Biochemist: Which surface does this nanobody cover on its target, the addiction module toxin RelE from Oceanicoccus sagamiensis?

The target is MKKFAFVNDAAEREYKGLPVDIQDEFGKDLRRIQYGQNPELVIRHLNSLGAGVVELKINGSPAFRCVYVVKYLDTVVVLHSFTKTTNGVDRQAMKVAEQRLKELKAAL

The starting nanobody is QVQLVETGGGLVQPGGSLRLSCTASGFTFSSDMMTWYRQAPGKQRELVAVIFPSLGTTNYTDSVRGRFTISRDNTKNMVYLQMNSLKPEDTAVYYCNVQKNTSWGQGTQVTVSS

The predicted pose of the binder on its target:
């Protein structure tokens, strides 16, 4: 079974700032991933940010996202969680996740 | 500017124990991932242990797993490395670092010798 972490305190605050039912839905899938199971939510592979980077999606008005990486340290690492503010690609959110991934990798 | 100071190294017999300490100024350990590294002469610096913020999830390189324990005390802004069952192959200069810091401290020498 994989371990679980937030990459930094900001990633944790973002996640805990989501509505509680959204935290619970993402949490169920993050736990499945820890046990080596597939998530049940809609996902998007973010291979351009890095190998093993995946976005969990909860659609709606508003829509929510949780970006994690599973490649390092036998740990599911949450990089960035956010409420969608635009249609289409959220470029700022991708920059945040990418920077945090770089910081994680630099520490290895 | 972050400054890192490692202490607690020394000369110890095989099977012995040491506790290393890492202090930082200009940075709060609780908000970021913290890592211990080591470097033996003529070798590259290698990861030893990592502790993640908040939940305190830890991980270790295989050669030290079960013998070394990383921990932190957020009230003192300190990170520790408890080293038990020390072996000659653990001989190295030990460094701590954080994700955002590009400068290294002087490190602390650990020598495990009969």
């Amino acid at each position: 079974m994989k371990k679980f972490a937030f990459v930094n305190d900001a990633a944790e605050r973002e996640y805990k700032g989501l509505p509680v039912d959204i935290q619970d839905e993402f949490g169920k899938d993050l736990r499945r991933i820890q046990y080596g199971q597939n998530p049940e939510l809609v996902i998007r592979h973010l291979n351009s940010l890095g190998a093993g980077v995946v976005e969990l999606k909860i659609n709606g008005s508003p829509a929510f996202r949780c970006v994690y990486v599973v490649k390092y340290l036998d740990t599911v690492v949450v990089l960035h969680s956010f409420t969608k503010t635009t249609n289409g690609v959220d470029r700022q959110a991708m920059k945040v996740a990418e920077q945090r991934l770089k910081e994680l990798k630099a520490a290895l | 500017q972050v400054q890192l100071v490692e202490t607690g190294g020394g000369l110890v017999q095989p099977g012995g124990s040491l506790r290393l300490s890492c202090t930082a100024s200009g940075f709060t350990f609780s908000s970021d991932m913290m890592t211990w590294y080591r470097q033996a002469p003529g070798k590259q610096r290698e990861l030893v242990a990592v502790i993640f913020p908040s939940l305190g999830t830890t991980n270790y390189t295989d050669s030290v797993r079960g013998r070394f324990t990383i921990s932190r005390d957020n009230t003192k802004n300190m990170v520790y490395l408890q080293m038990n069952s020390l072996k000659p192959e653990d001989t190295a200069v030990y460094y701590c670092n954080v994700q955002k810091n590009t400068s290294w401290g002087q490190g602390t020498q650990v020598t495990v010798s009969s």

Structural biologist: It covers a strand near the N-terminus, neighboring strand and loop residues, and parts of two helices. Every structure and outcome here is computed, with nothing measured in a lab. Numbering is sequential along each chain, without an antibody scheme. Each variant is built on and compared with the best design so far, the template.

Biochemist: How does S31->Y/V50->W/F52->L compare with the template in affinity?

Structural biologist: It is predicted to fall far short. In the template, binder S31 hydrogen-bonds to target D9, V50 touches target L73, and F52 nestles among target A5, L73, V77 and L104. The variant cannot be placed reliably, and the three effects cannot be separated here.

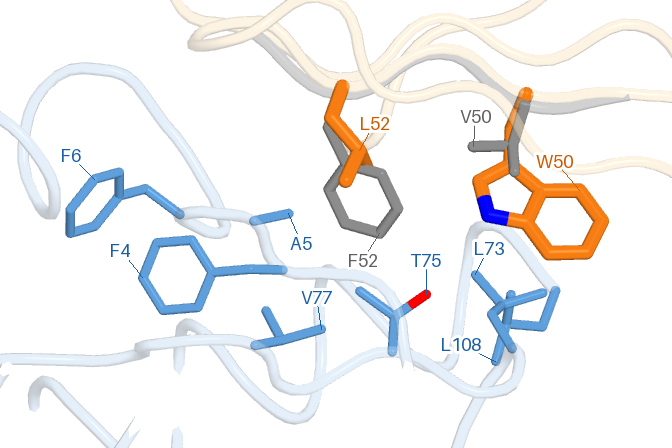
Replacements F52->L and V50->W are laid onto the template's pose near target A5, L73 and V77, with old side chains gray, new ones orange and target residues blue. In every panel, a dashed line is a polar contact in that particular model; the text goes by what most predictions agree on, which may be fewer bonds.

Biochemist: With S31->A, does the binder become less sticky?

Structural biologist: No, it is predicted to be about equally sticky. This CDR1 residue still touches target D9, though their backbone hydrogen bond disappears, suggesting that the bond is dispensable here. The template keeps serine.

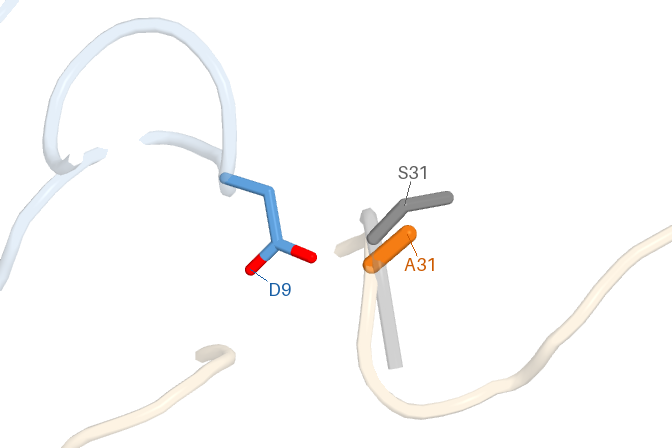
Replacement S31->A is shown beside target D9.

Biochemist: If F52->L alone goes in, is the complex more or less stable?

Structural biologist: Far less stable in the prediction, with no dependable binding arrangement. Leucine is hydrophobic too, but probably cannot fill the space that this CDR2 ring occupies among target A5, L73, V77 and L104.

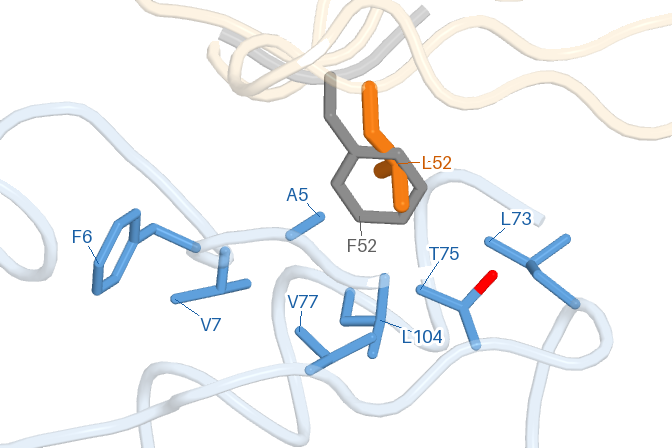
Replacement F52->L is shown among target A5, L73, V77 and L104.

Biochemist: How does the affinity of L55->V compare?

Structural biologist: It is predicted to fall short of the template's. In CDR2, leucine lies against target F4 and F6, whereas valine only grazes target E12. Binder S31 also stops packing against target D9. Valine seems too short to reach the aromatic pair.

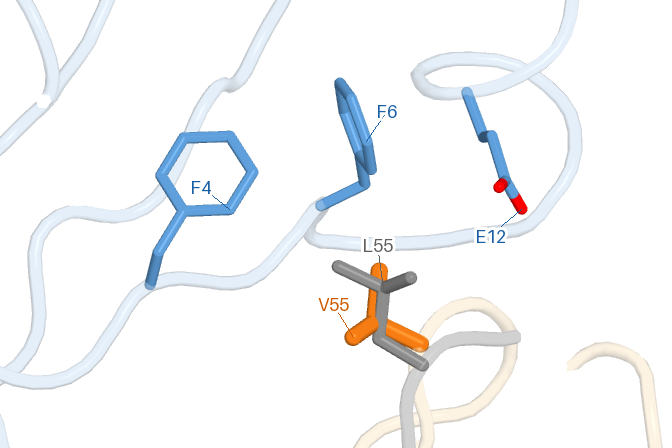
Replacement L55->V is shown with target F4, F6 and E12.

Biochemist: Does S54->P make the binder less sticky?

Structural biologist: Yes, less sticky, as modelled. This CDR2 serine hydrogen-bonds to target E12. Proline touches target F6, N8 and E12 but cannot donate that bond, and binder P53 loses contact with target V7. The new packing apparently does not repay those losses.

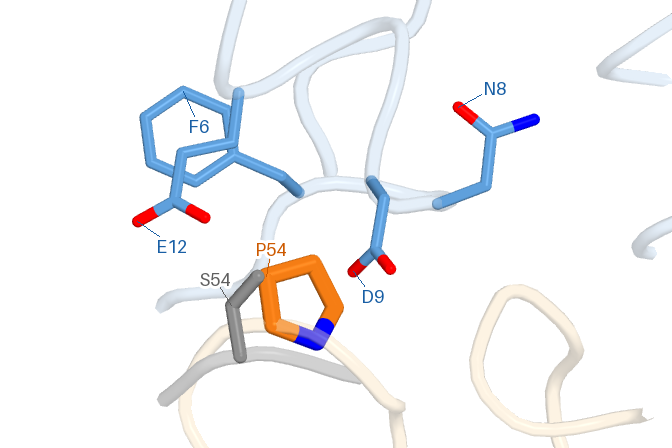
Replacement S54->P is shown with target F6, N8 and E12.

Biochemist: Would N59->H make the complex more or less stable?

Structural biologist: More stable, by prediction, so this becomes the template. At this CDR2 position, both residues rest against target L73 and hydrogen-bond to its backbone. The ring may fit more snugly, but the unchanged contacts do not explain the gain.

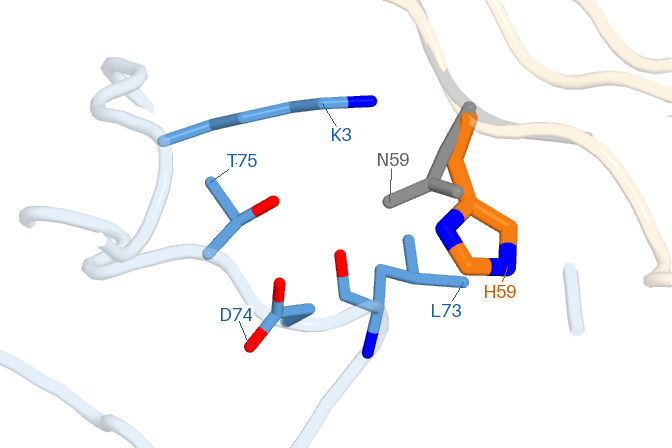
Replacement N59->H is shown near target L73, D74 and T75.

Biochemist: How does T35->L/Q99->M/K100->N compare with that template in affinity?

Structural biologist: It is predicted to outperform it, and all three replacements carry forward. In CDR1, leucine trades threonine's hydrogen bond to the backbone of target A107 for packing against that residue. In CDR3, methionine keeps glutamine's contact with target E103 and adds target V7, while asparagine hydrogen-bonds to E103 where lysine has no steady partner. Binder L47 and F52 lose contact with target L108 and L104, respectively. A better fit along the C-terminal helix is plausible, but no single replacement can take the credit.

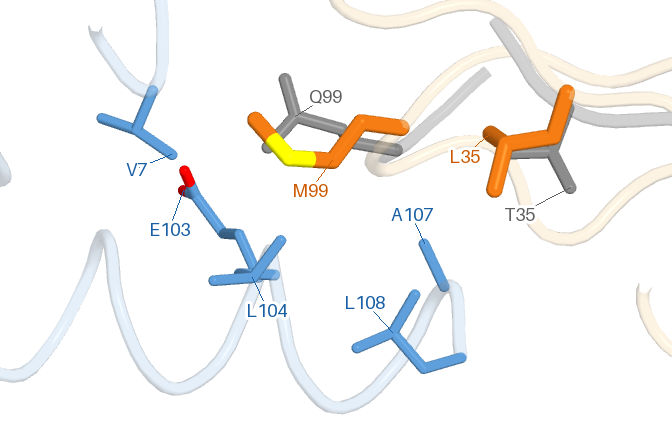
Replacements Q99->M and T35->L are shown with target V7, E103 and A107.

Biochemist: With L55->H, is the binder less sticky?

Structural biologist: Yes, it is expected to be less sticky. Histidine gives up leucine's contacts with target F4 and F6 and merely brushes target E12 and K16. Binder S31 also loses its backbone bond to target D9. A polar ring probably suits the hydrophobic pair poorly.

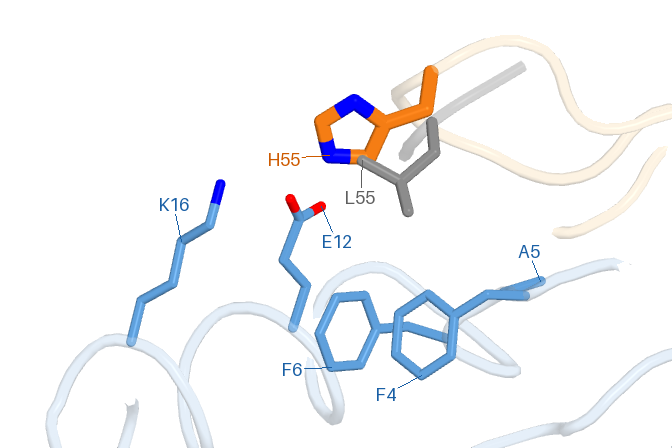
Replacement L55->H is shown with target F4, F6, E12 and K16.

Biochemist: If F52->L goes into the current template, what happens to the complex's stability?

Structural biologist: Predicted stability falls sharply. Phenylalanine here touches target A5, V7, L73 and V77, while leucine reaches only A5 and L73. Improvements elsewhere apparently do not make the ring dispensable.

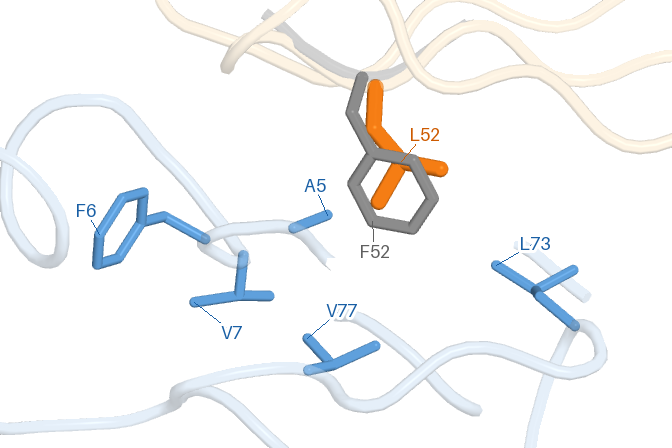
Replacement F52->L is shown among target A5, V7, L73 and V77.

Biochemist: Where does N100->E stand in affinity?

Structural biologist: Below the template, as computed. Asparagine packs against target E103 and hydrogen-bonds to it. Glutamate instead brings a negative charge beside that acidic residue, so repulsion and the lost bond are likely causes.

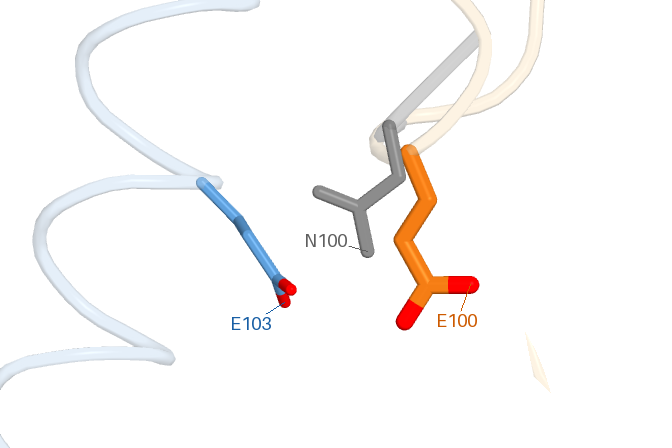
Replacement N100->E is shown beside target E103.

Biochemist: Does F52->I leave the binder less sticky?

Structural biologist: Yes, far less sticky in the prediction, and its placement becomes uncertain. Branched isoleucine presumably cannot reproduce the flat ring's fit against target A5, V7, L73 and V77.

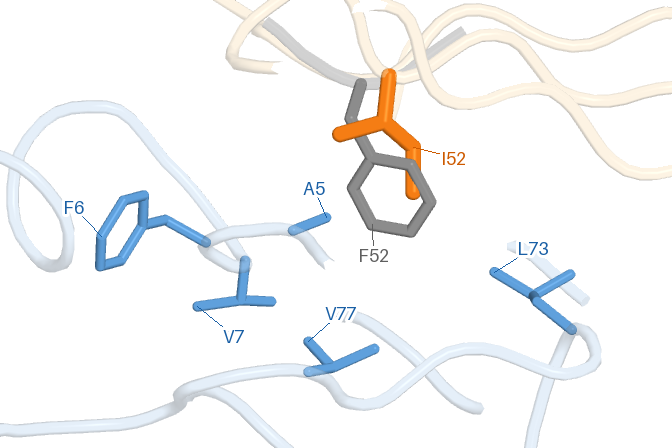
Replacement F52->I is shown with target A5, V7, L73 and V77.

Biochemist: Is the complex more or less stable with S31->H/D32->H/T57->D?

Structural biologist: Far less stable, as modelled, with no trustworthy pose to inspect. In the template, binder S31 bonds to target D9 and D32 skims target N8. In CDR2, T57 touches target K3 and A5 and bonds to the backbone of target F4. Aspartate might disturb that strand contact, but either histidine could also be responsible.

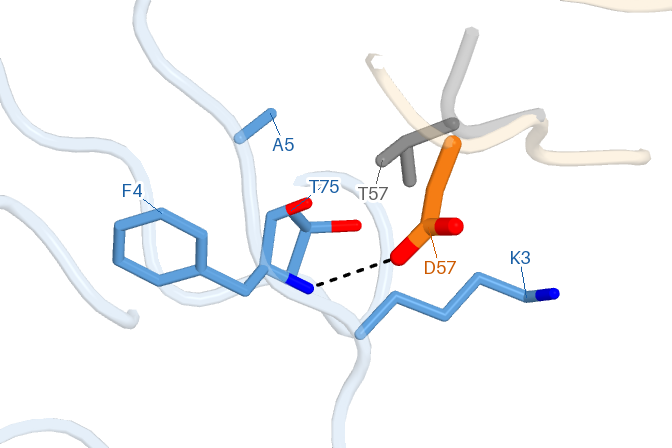
Replacement T57->D is shown with target K3, F4 and A5.

Biochemist: How does D32->Y compare in affinity?

Structural biologist: It is predicted to outperform the template and takes its place. This CDR1 aspartate only grazes target N8, and tyrosine has no consistent target contact, so the contacts leave the gain unexplained. Removing a negative charge near target D9 and E12 might help, as might a change in loop shape.

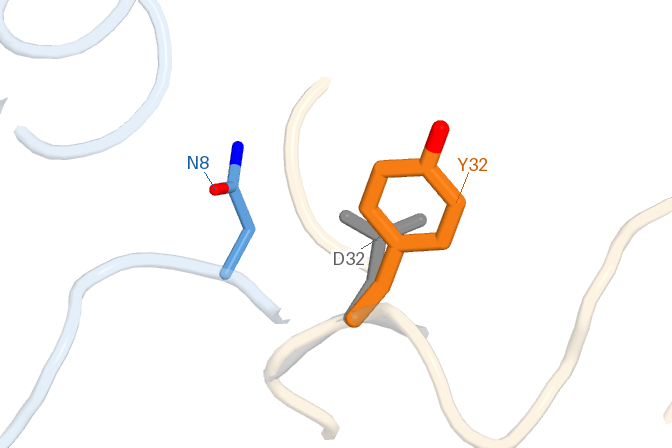
Replacement D32->Y is shown near target N8.

Biochemist: With S31->Y alone, does the binder become less sticky?

Structural biologist: No, its predicted stickiness is about the same, and serine stays. Both residues make the backbone bond to target D9. Tyrosine exchanges serine's additional bond to D9 for one to target N8 and spreads across target N8, D9 and A10, with no evident net benefit.

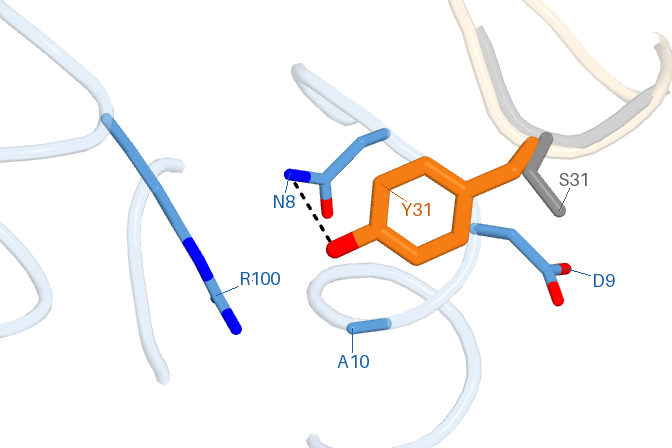
Replacement S31->Y is shown with target N8, D9 and A10.

Biochemist: Would S31->T make the complex more or less stable?

Structural biologist: Far less stable, by prediction. Threonine keeps the backbone bond and packing with target D9 but loses serine's additional hydrogen bond. That hardly explains so large a drop, since alanine and tyrosine lack it too. Threonine's branching next to the backbone may strain the loop.

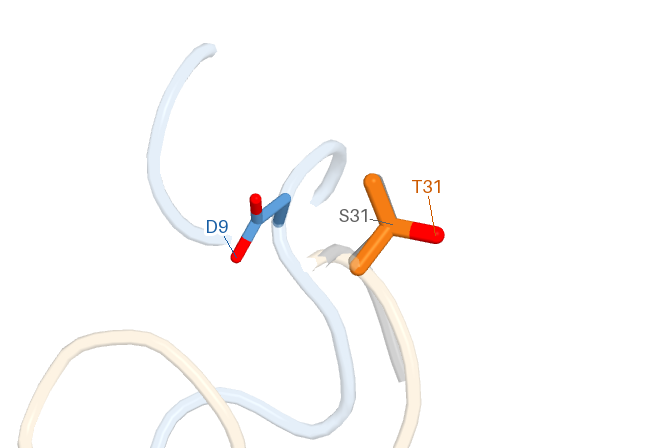
Replacement S31->T is shown beside target D9.

Biochemist: How does the affinity of F52->Y compare with the template's?

Structural biologist: It is predicted to fall far short. Tyrosine retains target A5 and V77 but loses V7 and L73, and binder N100 loses its bond to target E103. The added hydroxyl probably fits badly in this hydrophobic patch, so an aromatic ring alone seems insufficient.

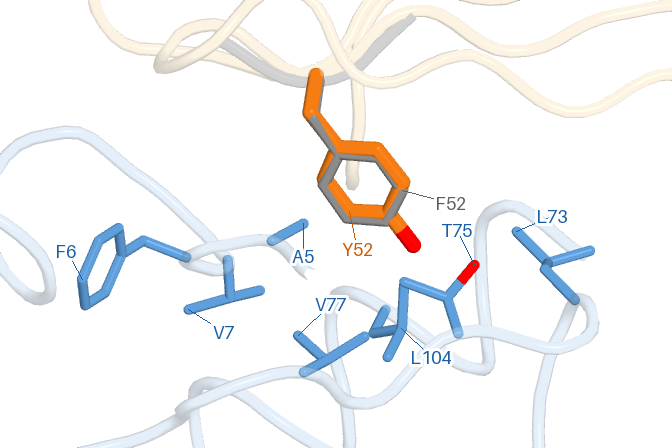
Replacement F52->Y is shown among target A5, V7, L73 and V77.

Biochemist: Does L55->Y make the binder less sticky?

Structural biologist: No, about equally sticky as modelled, so leucine stays. Tyrosine also lies against target F4 and F6, which may be why it is tolerated where valine and histidine are not. Nearby, binder S54 switches its hydrogen bond from target E12 to the backbone of target F6, while binder F52 and T57 lose packing against target V7 and F4, respectively.

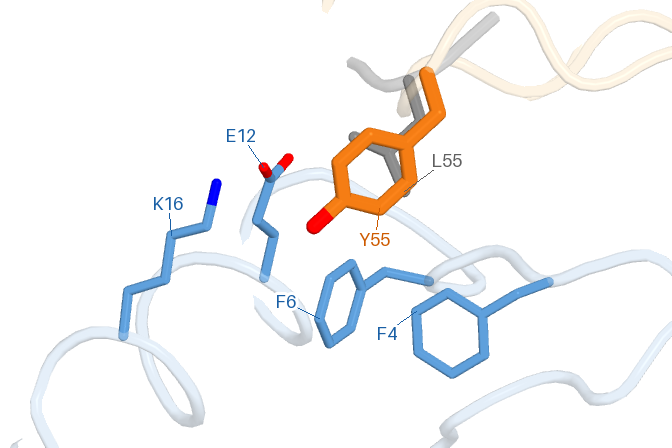
Replacement L55->Y is shown with target F4, F6 and E12.

Biochemist: With S31->T/L35->A/N100->L, is the complex more or less stable?

Structural biologist: Far less stable in the prediction. Threonine loses serine's bonds to target D9, alanine no longer reaches target A107, and leucine touches target E103 and A106 without asparagine's hydrogen bond. Binder M33, F52 and P53 gain some packing, while T57 loses some. S31->T is very costly alone, so the other replacements' effects remain unclear.

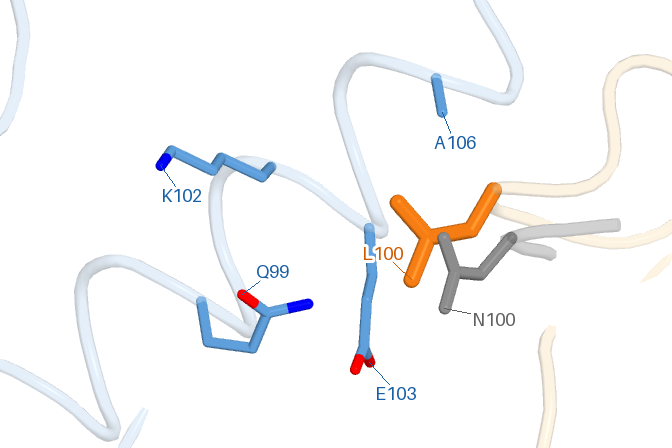
Replacement N100->L is shown near target E103 and A106.

Biochemist: Which design is best overall?

Structural biologist: The one carrying D32->Y/T35->L/N59->H/Q99->M/K100->N. It is predicted to bind far better than the starting nanobody, and its interface is modelled with confidence.

Its sequence is QVQLVETGGGLVQPGGSLRLSCTASGFTFSSYMMLWYRQAPGKQRELVAVIFPSLGTTHYTDSVRGRFTISRDNTKNMVYLQMNSLKPEDTAVYYCNVMNNTSWGQGTQVTVSS

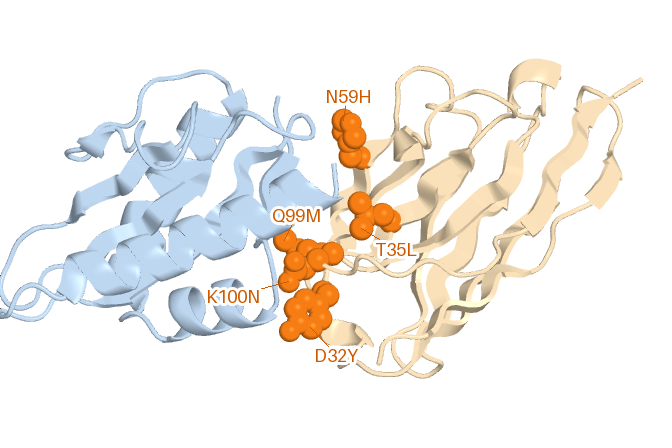
The whole final complex is shown with the target pale blue, the binder pale orange and side chains that differ from the start as orange spheres.

Biochemist: What does this target want from a binder?

Structural biologist: The predictions favor a hydrophobic center built on CDR2. Binder F52 sits against target A5, V7, L73 and V77, with leucine or tyrosine at binder position 55 reaching target F4 and F6. Around that center they favor hydrogen-bonding residues: binder S54 toward target E12, H59 toward the backbone of target L73, and N100 toward target E103. Binder Y37 and T57 also bond to the target's backbone, though neither is tested alone. Binder L35 and M99 supply nonpolar contact with the C-terminal helix and are favored as a set with N100, while Y32 helps without a steady contact.

On the binder, the predictions argue against leucine, isoleucine or tyrosine at 52, valine or histidine at 55, proline at 54 and glutamate at 100. They also disfavor threonine at 31, although alanine and tyrosine are each tolerated there.